The target is a periplasmic protein from Nautilia.

Target sequence: MKKIFSLSILVIFAFAFNVNQTYTCETLGLSFKENNKTYNIPNNEKTKAQLQKTLKALYAVKIKPQDKSLVIYVDNKSDTLDFVKMVDNKVPLYKTKASDLFILTDPKSSQIGISIPAQKMIIYYQCK

Starting nanobody binder, numbered sequentially along the chain: EVQLVESGGGLVQAGGSLRLSCVASGINYRIPFAAWYRQPPGNERDWVATIVRTYISYADSVKGRFTVSRDNAKNTLYLQMNSLEPEDTATYYCWDVVNDIWGQGTLVTVSS

Structure prediction before any mutation:
């Protein structure tokens, strides 16, 4: 099981996100820190129904990578996120124009993290 | 063994307010992913609200009238219920979603 940003290690092909291809991403879970403790809430048989109610349209999203941007689709609405930088020289970071939502992409695992800064939590997704 | 204890229920007139509390009993336990549910007489449990950290979601039927909050110092979750209607009459439960632990419930009766 990956510790901080990561989820459990799966059998993952070395897979890059293809430009202009739409990927469907479903929640793997979420994590947050509070009082110097990390809380992980997995998406599993026990939590799935409540995560769906809680996250609503954010439970499953679609993304379409572009050359220097990323399109996200939530509940059939779209927004284009601008590239910001590489985090730790490894993963691209994108943000909305309002800076109220950030997306990290990990092409090797075909996973993304959606960070909501006001909530200080990250939702992890497996894309396919 | 962790237990959840709801309190604050009672009889209130329509238009009134109540604040429910949910306390987790147990050494060093904090609810990471919590929900409020209610069971009207003779019906199934209905979702009311969810809190994970500071992210809160409400059922449409209570949005704008009910507010969830947390007091970390008291390890307590609250449900502030305003503008109560007779249709809000139910037993209210808090739920630790991750560990699948329910409280015993607290009865709220809203009279017309």
């Amino acid at each position: 099981m990956k510790k901080i940003f990561s989820l459990s290690i799966l059998v993952i092909f070395a897979f890059a996100f293809n430009v202009n291809q739409t990927y469907t991403c479903e929640t793997l879970g979420l994590s947050f820190k509070e009082n110097n403790k990390t809380y992980n809430i997995p998406n599993n048989e026990k939590t799935k129904a409540q995560l769906q109610k809680t996250l609503k349209a954010l439970y499953a999203v679609k993304i379409k990578p572009q050359d220097k941007s990323l399109v996200i689709y939530v509940d059939n609405k779209s927004d284009t996120l601008d590239f910001v930088k590489m985090v730790d020289n490894k993963v691209p970071l994108y943000k909305t124009k309002a800076s109220d939502l950030f997306i990290l992409t990990d092409p090797k695992s075909s996973q993304i993290g959606i960070s909501i800064p006001a909530q200080k939590m990250i939702i992890y997704y497996q894309c396919k | 063994e962790v237990q959840l204890v709801e309190s604050g229920g009672g009889l209130v007139q329509a238009g009134g307010s109540l604040r429910l509390s949910c306390v987790a009993s147990g050494i060093n336990y904090r609810i990471p992913f919590a929900a409020w549910y209610r069971q009207p007489p003779g019906n199934e449990r209905d979702w009311v609200a969810t809190i994970v950290r500071t992210y809160i979601s409400y059922a449409d039927s209570v949005k704008g009238r009910f507010t969830v909050s947390r007091d970390n110092a008291k390890n307590t979750l609250y449900l502030q219920m305003n503008s109560l209607e007779p249709e809000d009459t139910a037993t209210y439960y808090c739920w630790d979603v991750v560990n699948d632990i329910w409280g015993q419930g607290t009865l709220v009766t809203v009279s017309s």

All structures and outcomes described here are computed predictions, and none is an experimental measurement.

## Candidate 1: Val97→Leu + Asp100→Tyr

In the binder's CDR3 loop, Val97 rests against the target's Thr47 and Gln50, while Asp100 has no steady partner. Predicted binding is greatly reduced relative to the starting design, and no reliable pose emerges. The longer leucine may crowd the target's Gln50, but the two edits cannot be separated here.

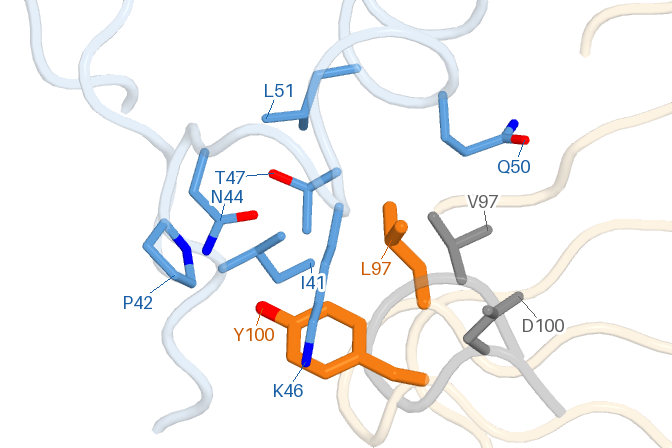
Val97→Leu + Asp100→Tyr near target Lys46, Thr47 and Gln50, with old side chains gray, new ones orange and target residues blue. The close-ups each come from a single predicted structure, whose polar contacts are dashed; some don't hold up in repeat predictions, and the text doesn't count them.

## Candidate 2: Arg30→His + Thr50→Leu

Binder Arg30 only grazes the target's Glu34 and Tyr39, whereas binder Thr50 hydrogen-bonds to target Gln50 and Thr54. Predicted affinity falls sharply, leaving the binder's placement uncertain. Leucine has no hydroxyl to make those bonds, which is a plausible cause.

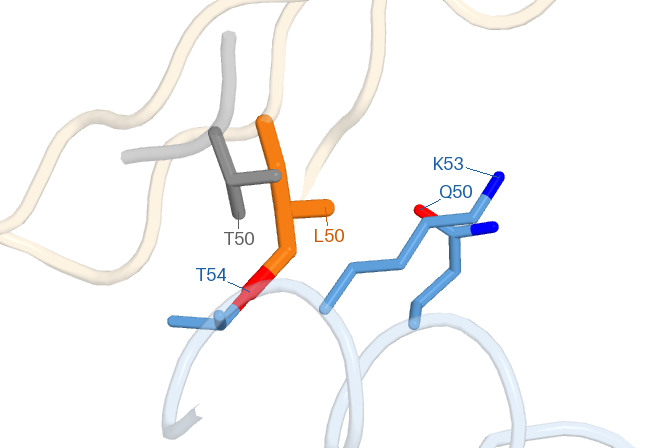
Thr50→Leu beside target Gln50, Lys53 and Thr54.

## Candidate 3: Arg53→Lys + Ser57→Phe

In CDR2, Arg53 lies against target Phe32 and Lys120 and hydrogen-bonds to the backbone of target Lys33. Binder Ser57 bonds to the backbone of target Thr54. The pair greatly reduces predicted binding, with no dependable complex. Lysine keeps the charge but lacks arginine's flat, bond-rich tip, and phenylalanine replaces a hydroxyl with a bulky ring. Either could be responsible.

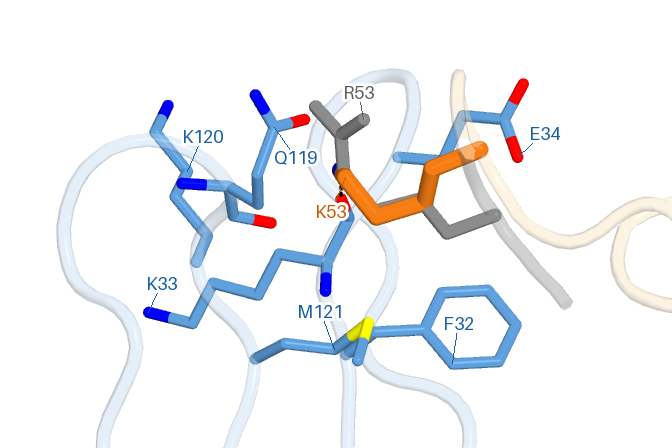
Arg53→Lys near target Phe32, Lys33 and Lys120.

## Candidate 4: Phe33→Ile

Phe33, in CDR1, touches the target's Ile41, Gln50, Leu51 and Thr54. With isoleucine there, predicted affinity falls steeply and the pose is unresolved. Being hydrophobic is evidently not enough. Isoleucine branches right next to the backbone, and that shape may fit poorly.

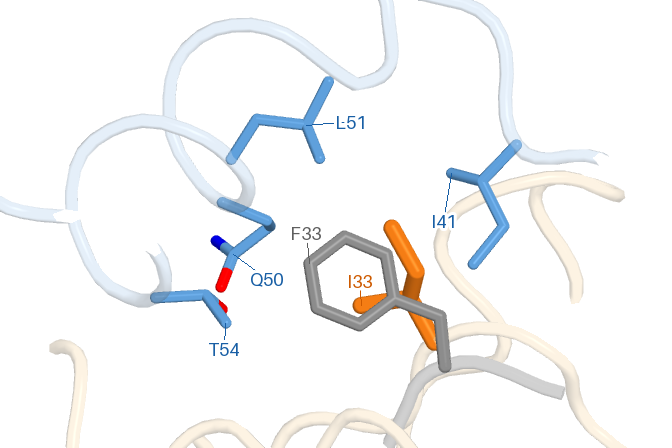
Phe33→Ile among target Ile41, Gln50, Leu51 and Thr54.

## Candidate 5: Pro32→Ala

Binder Pro32 makes light contact with target Phe32, Tyr39 and Ile41. Predicted binding is reduced, though less severely than in the earlier candidates, and the new contacts are uncertain. Proline restricts the backbone, so it may help hold CDR1 in shape.

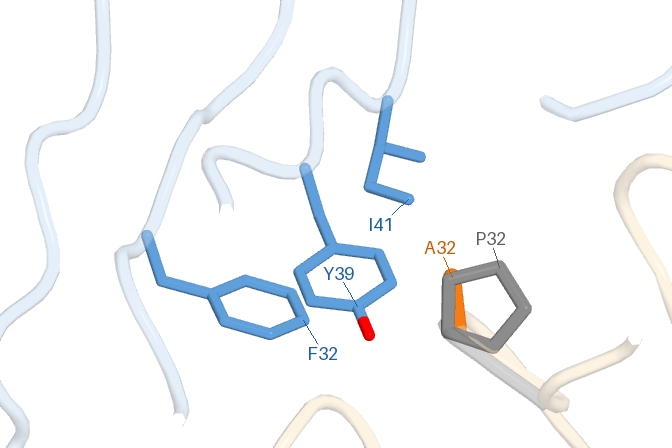
Pro32→Ala near target Phe32, Tyr39 and Ile41.

## Candidate 6: Arg30→His + Val52→Ile + Val98→Ile + Asp100→Tyr

Binder Val52 sits on a hydrophobic patch formed by target Leu30, Phe32 and Ile41. Binder Val98 also touches that Ile41, and its backbone bonds to target Lys46. The binder's Arg30 and Asp100 make little contact. Predicted affinity rises, and all four edits carry forward as the best design so far.

His30 now hydrogen-bonds to target Glu34, and Ile52 meets target Leu30, Phe32 and Thr54. Ile98 stays on target Ile41 without the backbone bond, while Tyr100 leans on target Lys46. The new hydrogen bond and fuller hydrophobic packing may both help, but no single edit can take the credit.

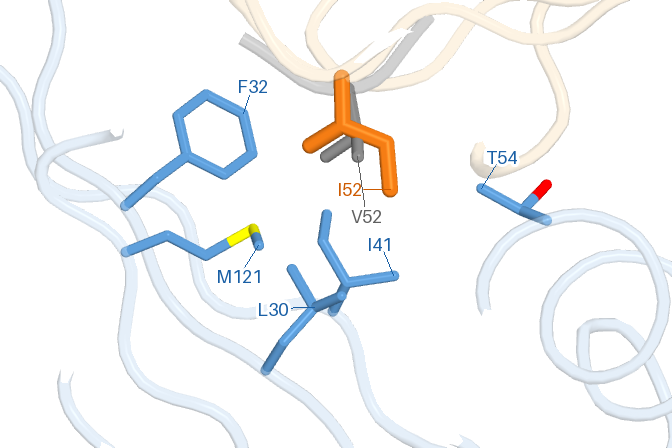
Val52→Ile against target Leu30, Phe32, Ile41 and Thr54.

## Candidate 7: Pro32→Val + Tyr55→Ser + Ser57→Leu + Tyr100→Trp

Binder Tyr55 covers target Thr54, Gln119 and Met121, and binder Ser57 bonds to the target backbone. The binder's Pro32 touches target Phe32 and Tyr39, and its Tyr100 touches target Lys46. Predicted binding is far below that of the best design so far, with no trustworthy pose. Losing both the ring at binder position 55 and the hydroxyl at 57 is one possible explanation.

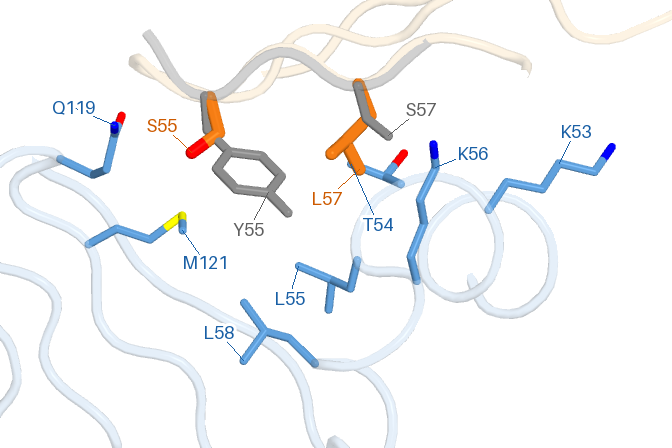
Tyr55→Ser + Ser57→Leu laid onto the earlier design's pose, near target Thr54, Gln119 and Met121.

## Candidate 8: Ile52→Leu + Tyr58→Ser + Ile98→Met + Tyr100→Phe

Binder Ile52 and Ile98 cover the hydrophobic patch. The backbone of binder Tyr58 bonds to target Lys56, and binder Tyr100 meets target Lys46. A large fall in predicted affinity follows, and the complex is poorly defined. Leucine and methionine may fit the patch less well, though either of the other edits could matter too.

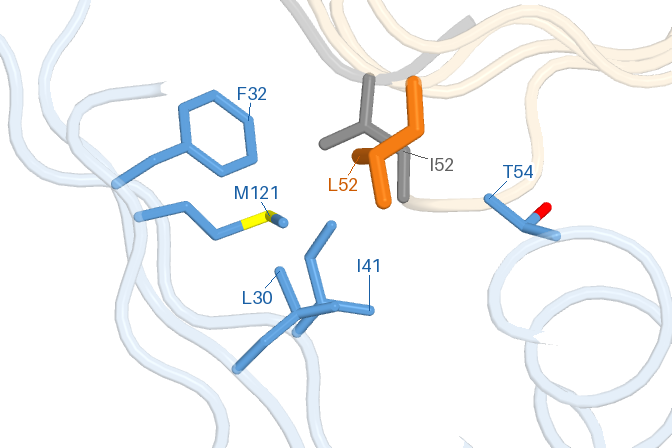
Ile52→Leu beside target Leu30, Phe32 and Thr54.

## Candidate 9: Thr50→Ile

Binder Thr50 hydrogen-bonds to target Gln50 and Thr54. This edit alone greatly reduces predicted binding and leaves no clear pose. Isoleucine keeps threonine's branching but puts an ethyl group in place of the hydroxyl, suggesting that the site needs the hydrogen bonds, the smaller size or both.

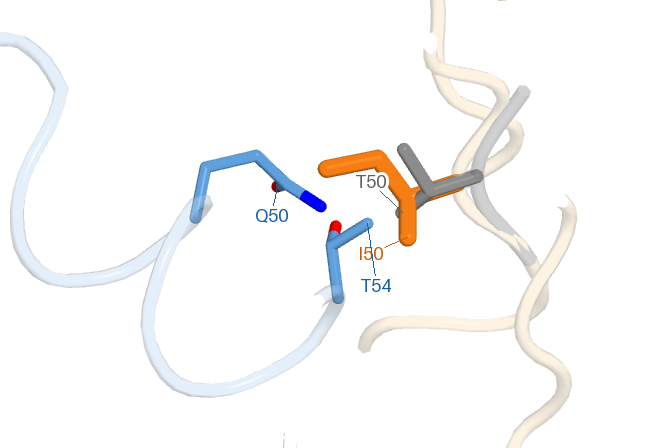
Thr50→Ile laid onto the earlier design's pose, beside target Gln50 and Thr54.

## Candidate 10: Tyr100→Asn

Binder Tyr100 lies along target Lys46. Predicted binding is essentially unchanged, and the best design so far keeps its tyrosine. Asparagine only brushes the lysine, so the ring's contact appears to add little.

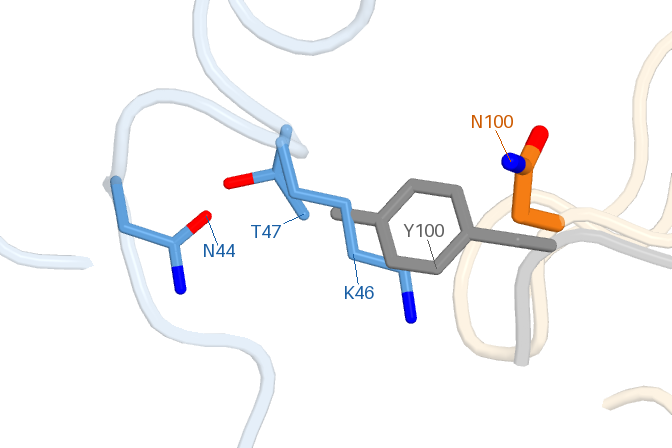
Tyr100→Asn near target Asn44, Lys46 and Thr47.

## Candidate 11: Ala35→Glu + Val97→Tyr

Both binder residues face target Gln50, with Val97 pressed against it and Ala35 just within reach. Predicted affinity drops a long way, and the binder cannot be placed reliably. Both replacements are larger and one is charged, so they may overfill the space around that glutamine.

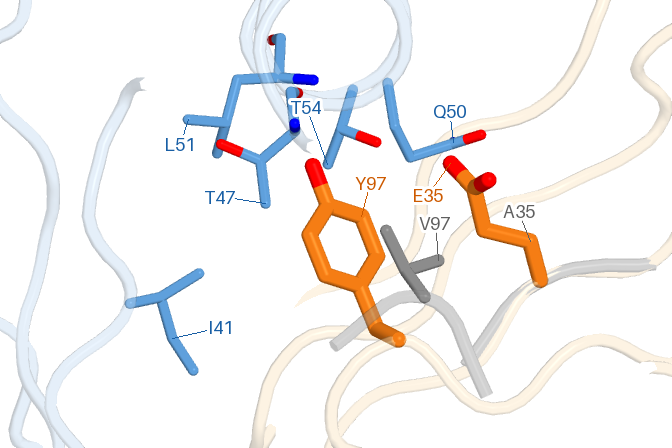
Ala35→Glu + Val97→Tyr laid onto the earlier design's pose, near target Ile41, Thr47 and Gln50.

## Candidate 12: Pro32→Trp + Phe33→Thr + Ile52→Ser + Val97→Thr

Between them, these binder residues contact the target's Leu30, Phe32, Tyr39, Ile41, Gln50, Leu51 and Thr54. The result is much reduced predicted binding, without a convincing pose. Three nonpolar side chains turn polar over a largely hydrophobic surface, and tryptophan adds bulk, so several causes are possible.

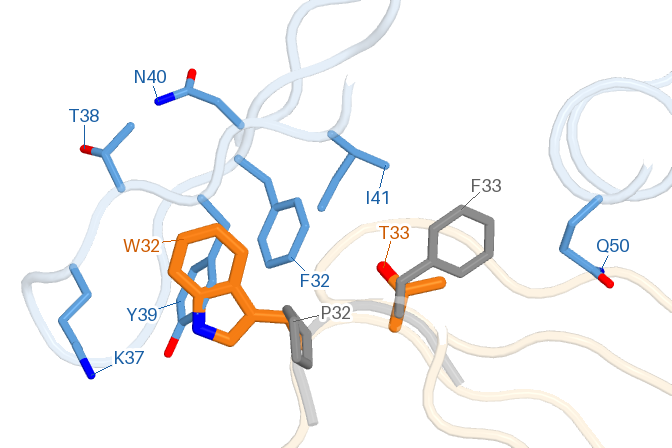
Pro32→Trp + Phe33→Thr laid onto the earlier design's pose, near target Phe32, Tyr39 and Ile41.

## Candidate 13: Thr50→Pro + Ile52→Leu + Val97→Ile + Tyr100→Phe

The binder's Thr50 and Val97 meet target Gln50, its Ile52 sits on the hydrophobic patch, and its Tyr100 touches target Lys46. Predicted affinity falls heavily, and the new contacts cannot be read. Proline is a natural suspect because it removes a bonding hydroxyl and can distort a strand, but the milder edits may contribute.

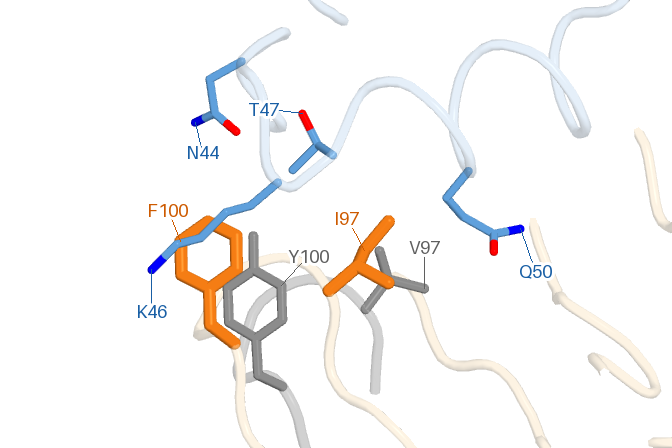
Val97→Ile + Tyr100→Phe near target Lys46, Thr47 and Gln50.

## Candidate 14: Ser57→Gly

Binder Ser57 nestles against target Thr54 and hydrogen-bonds to its backbone. Removing the side chain strongly reduces predicted binding, and no pose stands out. The likely cost is the lost hydroxyl, perhaps along with glycine's extra flexibility.

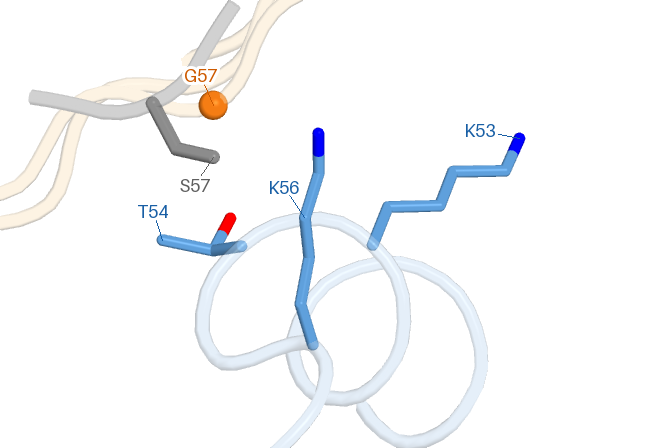
Ser57→Gly beside target Lys53, Thr54 and Lys56.

## Candidate 15: Phe33→Ala

In the best design so far, binder Phe33 touches target Ile41, Gln50 and Leu51. Predicted binding is improved, and the edit carries forward.

Ala33 contacts target Phe32, as binder Ile98 now does too. Binder Val97 reaches target Ile41, and binder Trp47 reaches target Thr54. Removing the ring seems to let the surrounding surfaces settle closer. Isoleucine, tried in the starting design, may have lost the ring's fit while remaining too bulky to allow that shift.

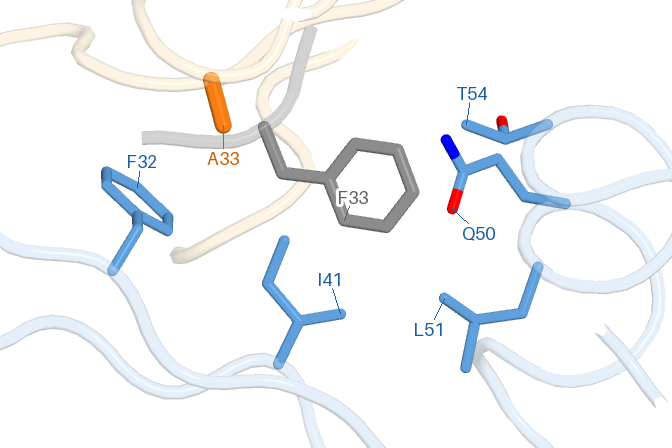
Phe33→Ala among target Phe32, Ile41, Gln50 and Leu51.

## Candidate 16: Thr54→Ile

The binder's own Thr54 hydrogen-bonds to target Gln119. Predicted affinity falls far below that of the best design so far. Ile54 hardly reaches the glutamine, and binder Ala33 and Trp47 lose contacts. New hydrogen bonds from binder Tyr55 to target Gln119 and from binder Tyr100 to target Asn44 do not compensate. The threonine's hydroxyl probably helps seat this edge of CDR2.

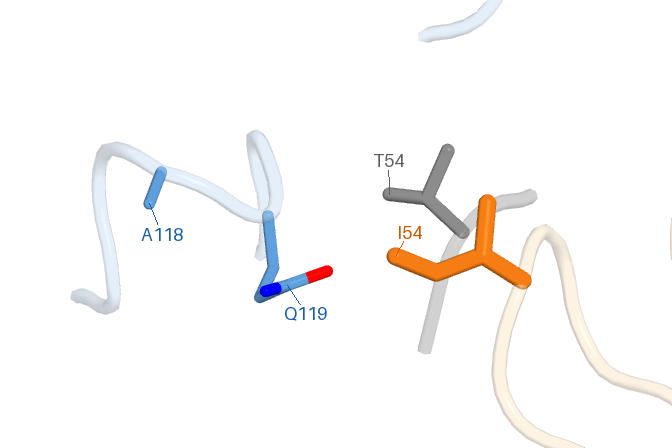
Thr54→Ile beside target Ala118 and Gln119.

## Candidate 17: Pro32→Thr + Thr50→Asn + Thr54→His + Trp95→Asn

The binder's Pro32 rests on target Phe32 and Tyr39, its Thr50 and Trp95 meet target Gln50, and its Thr54 bonds to target Gln119. Together the edits sharply reduce predicted binding and yield no credible complex. Polar replacements may not reproduce the geometry of the threonines' bonds, although the cause is not isolated.

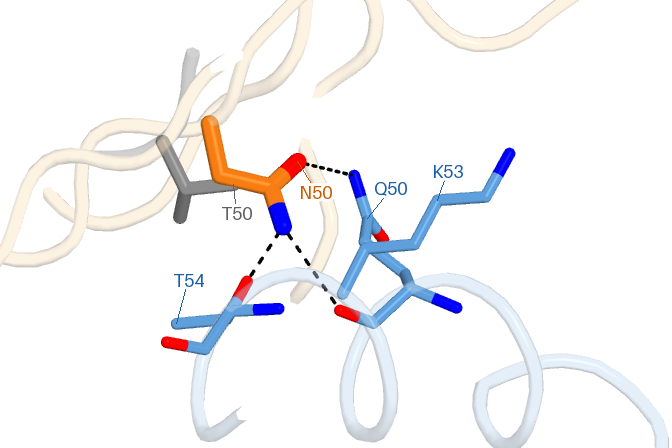
Thr50→Asn near target Gln50, Lys53 and Thr54.

## Candidate 18: Thr50→Asp + Arg53→Lys + Trp95→Gln + Ile98→Val

Binder Thr50 and Trp95 both contact target Gln50. Binder Arg53 spans target Phe32, Glu34 and Lys120 and bonds to the backbone of target Gln119, while binder Ile98 covers target Phe32, Tyr39 and Ile41. Predicted affinity falls greatly, with the pose left in doubt. A buried aspartate charge or thinner packing from the smaller side chains could explain it.

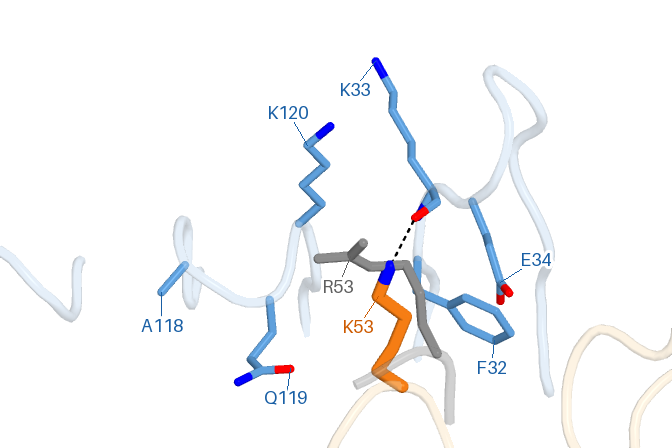
Arg53→Lys among target Phe32, Glu34, Gln119 and Lys120.

## Candidate 19: Tyr55→Phe + Ile56→Lys

Binder Tyr55 lies on target Gln119 and Met121, and its backbone bonds to that glutamine. Binder Ile56 has no lasting target contact. Predicted affinity rises, and both edits are kept.

Phe55 makes the same contacts, so the tyrosine hydroxyl appears dispensable. The binder's new Lys56 finds no steady partner, and its Lys63 now sits near the like-charged target Lys56. These contacts do not explain the gain.

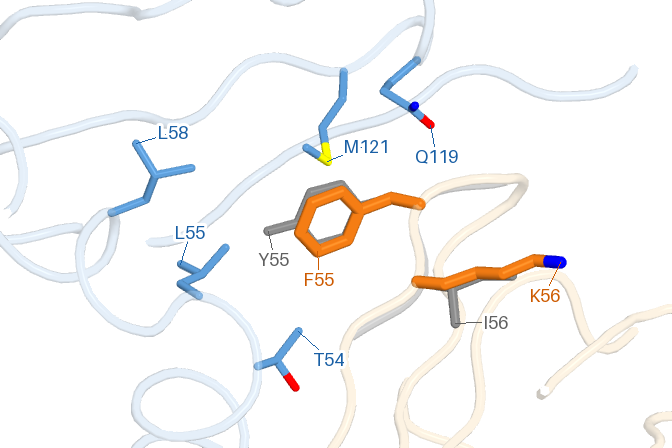
Tyr55→Phe + Ile56→Lys near target Thr54, Gln119 and Met121.

## The final design

Candidate 19 is the best overall, with a confidently modelled interface and greatly improved predicted binding over the start. It carries Arg30→His + Phe33→Ala + Val52→Ile + Tyr55→Phe + Ile56→Lys + Val98→Ile + Asp100→Tyr.

Final sequence: EVQLVESGGGLVQAGGSLRLSCVASGINYHIPAAAWYRQPPGNERDWVATIIRTFKSYADSVKGRFTVSRDNAKNTLYLQMNSLEPEDTATYYCWDVINYIWGQGTLVTVSS

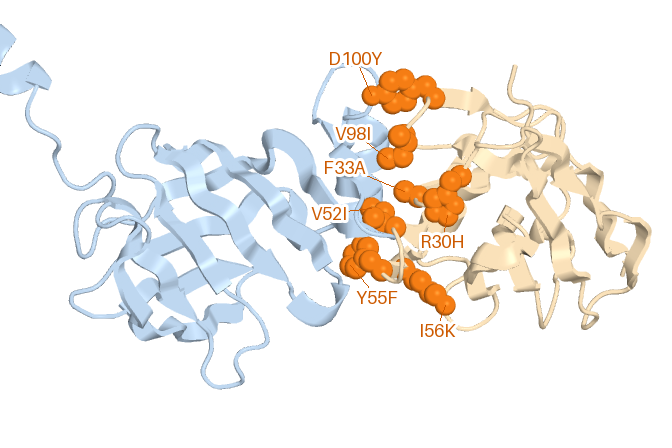
The whole final complex, with the target pale blue, the binder pale orange and side chains that differ from the start as orange spheres.

## What this target wants

The predictions favor small hydroxyl side chains at three CDR2 positions: Thr50 for target Gln50 and Thr54, binder Thr54 for target Gln119, and Ser57 for the backbone of target Thr54. At each, a single edit that removes the hydroxyl sharply reduces predicted binding.

They also favor compact nonpolar cover over target Leu30, Phe32, Tyr39 and Ile41, supplied by binder Pro32, Ala33, Ile52, Val97 and Ile98. At binder position 33, alanine is preferred to phenylalanine, and isoleucine fares poorly.

Around this core, the best design sets His30 against target Glu34, Arg53 across target Phe32 and Lys120, and the Phe55 ring on target Gln119 and Met121. These positions are only ever edited alongside others, so their roles are less certain. Binder position 100 accepts either tyrosine or asparagine.

The predictions argue most clearly against replacing the three hydroxyl side chains, and also against giving up binder Pro32. More tentatively, they disfavor added bulk or charge around target Gln50 and polar side chains over the hydrophobic patch.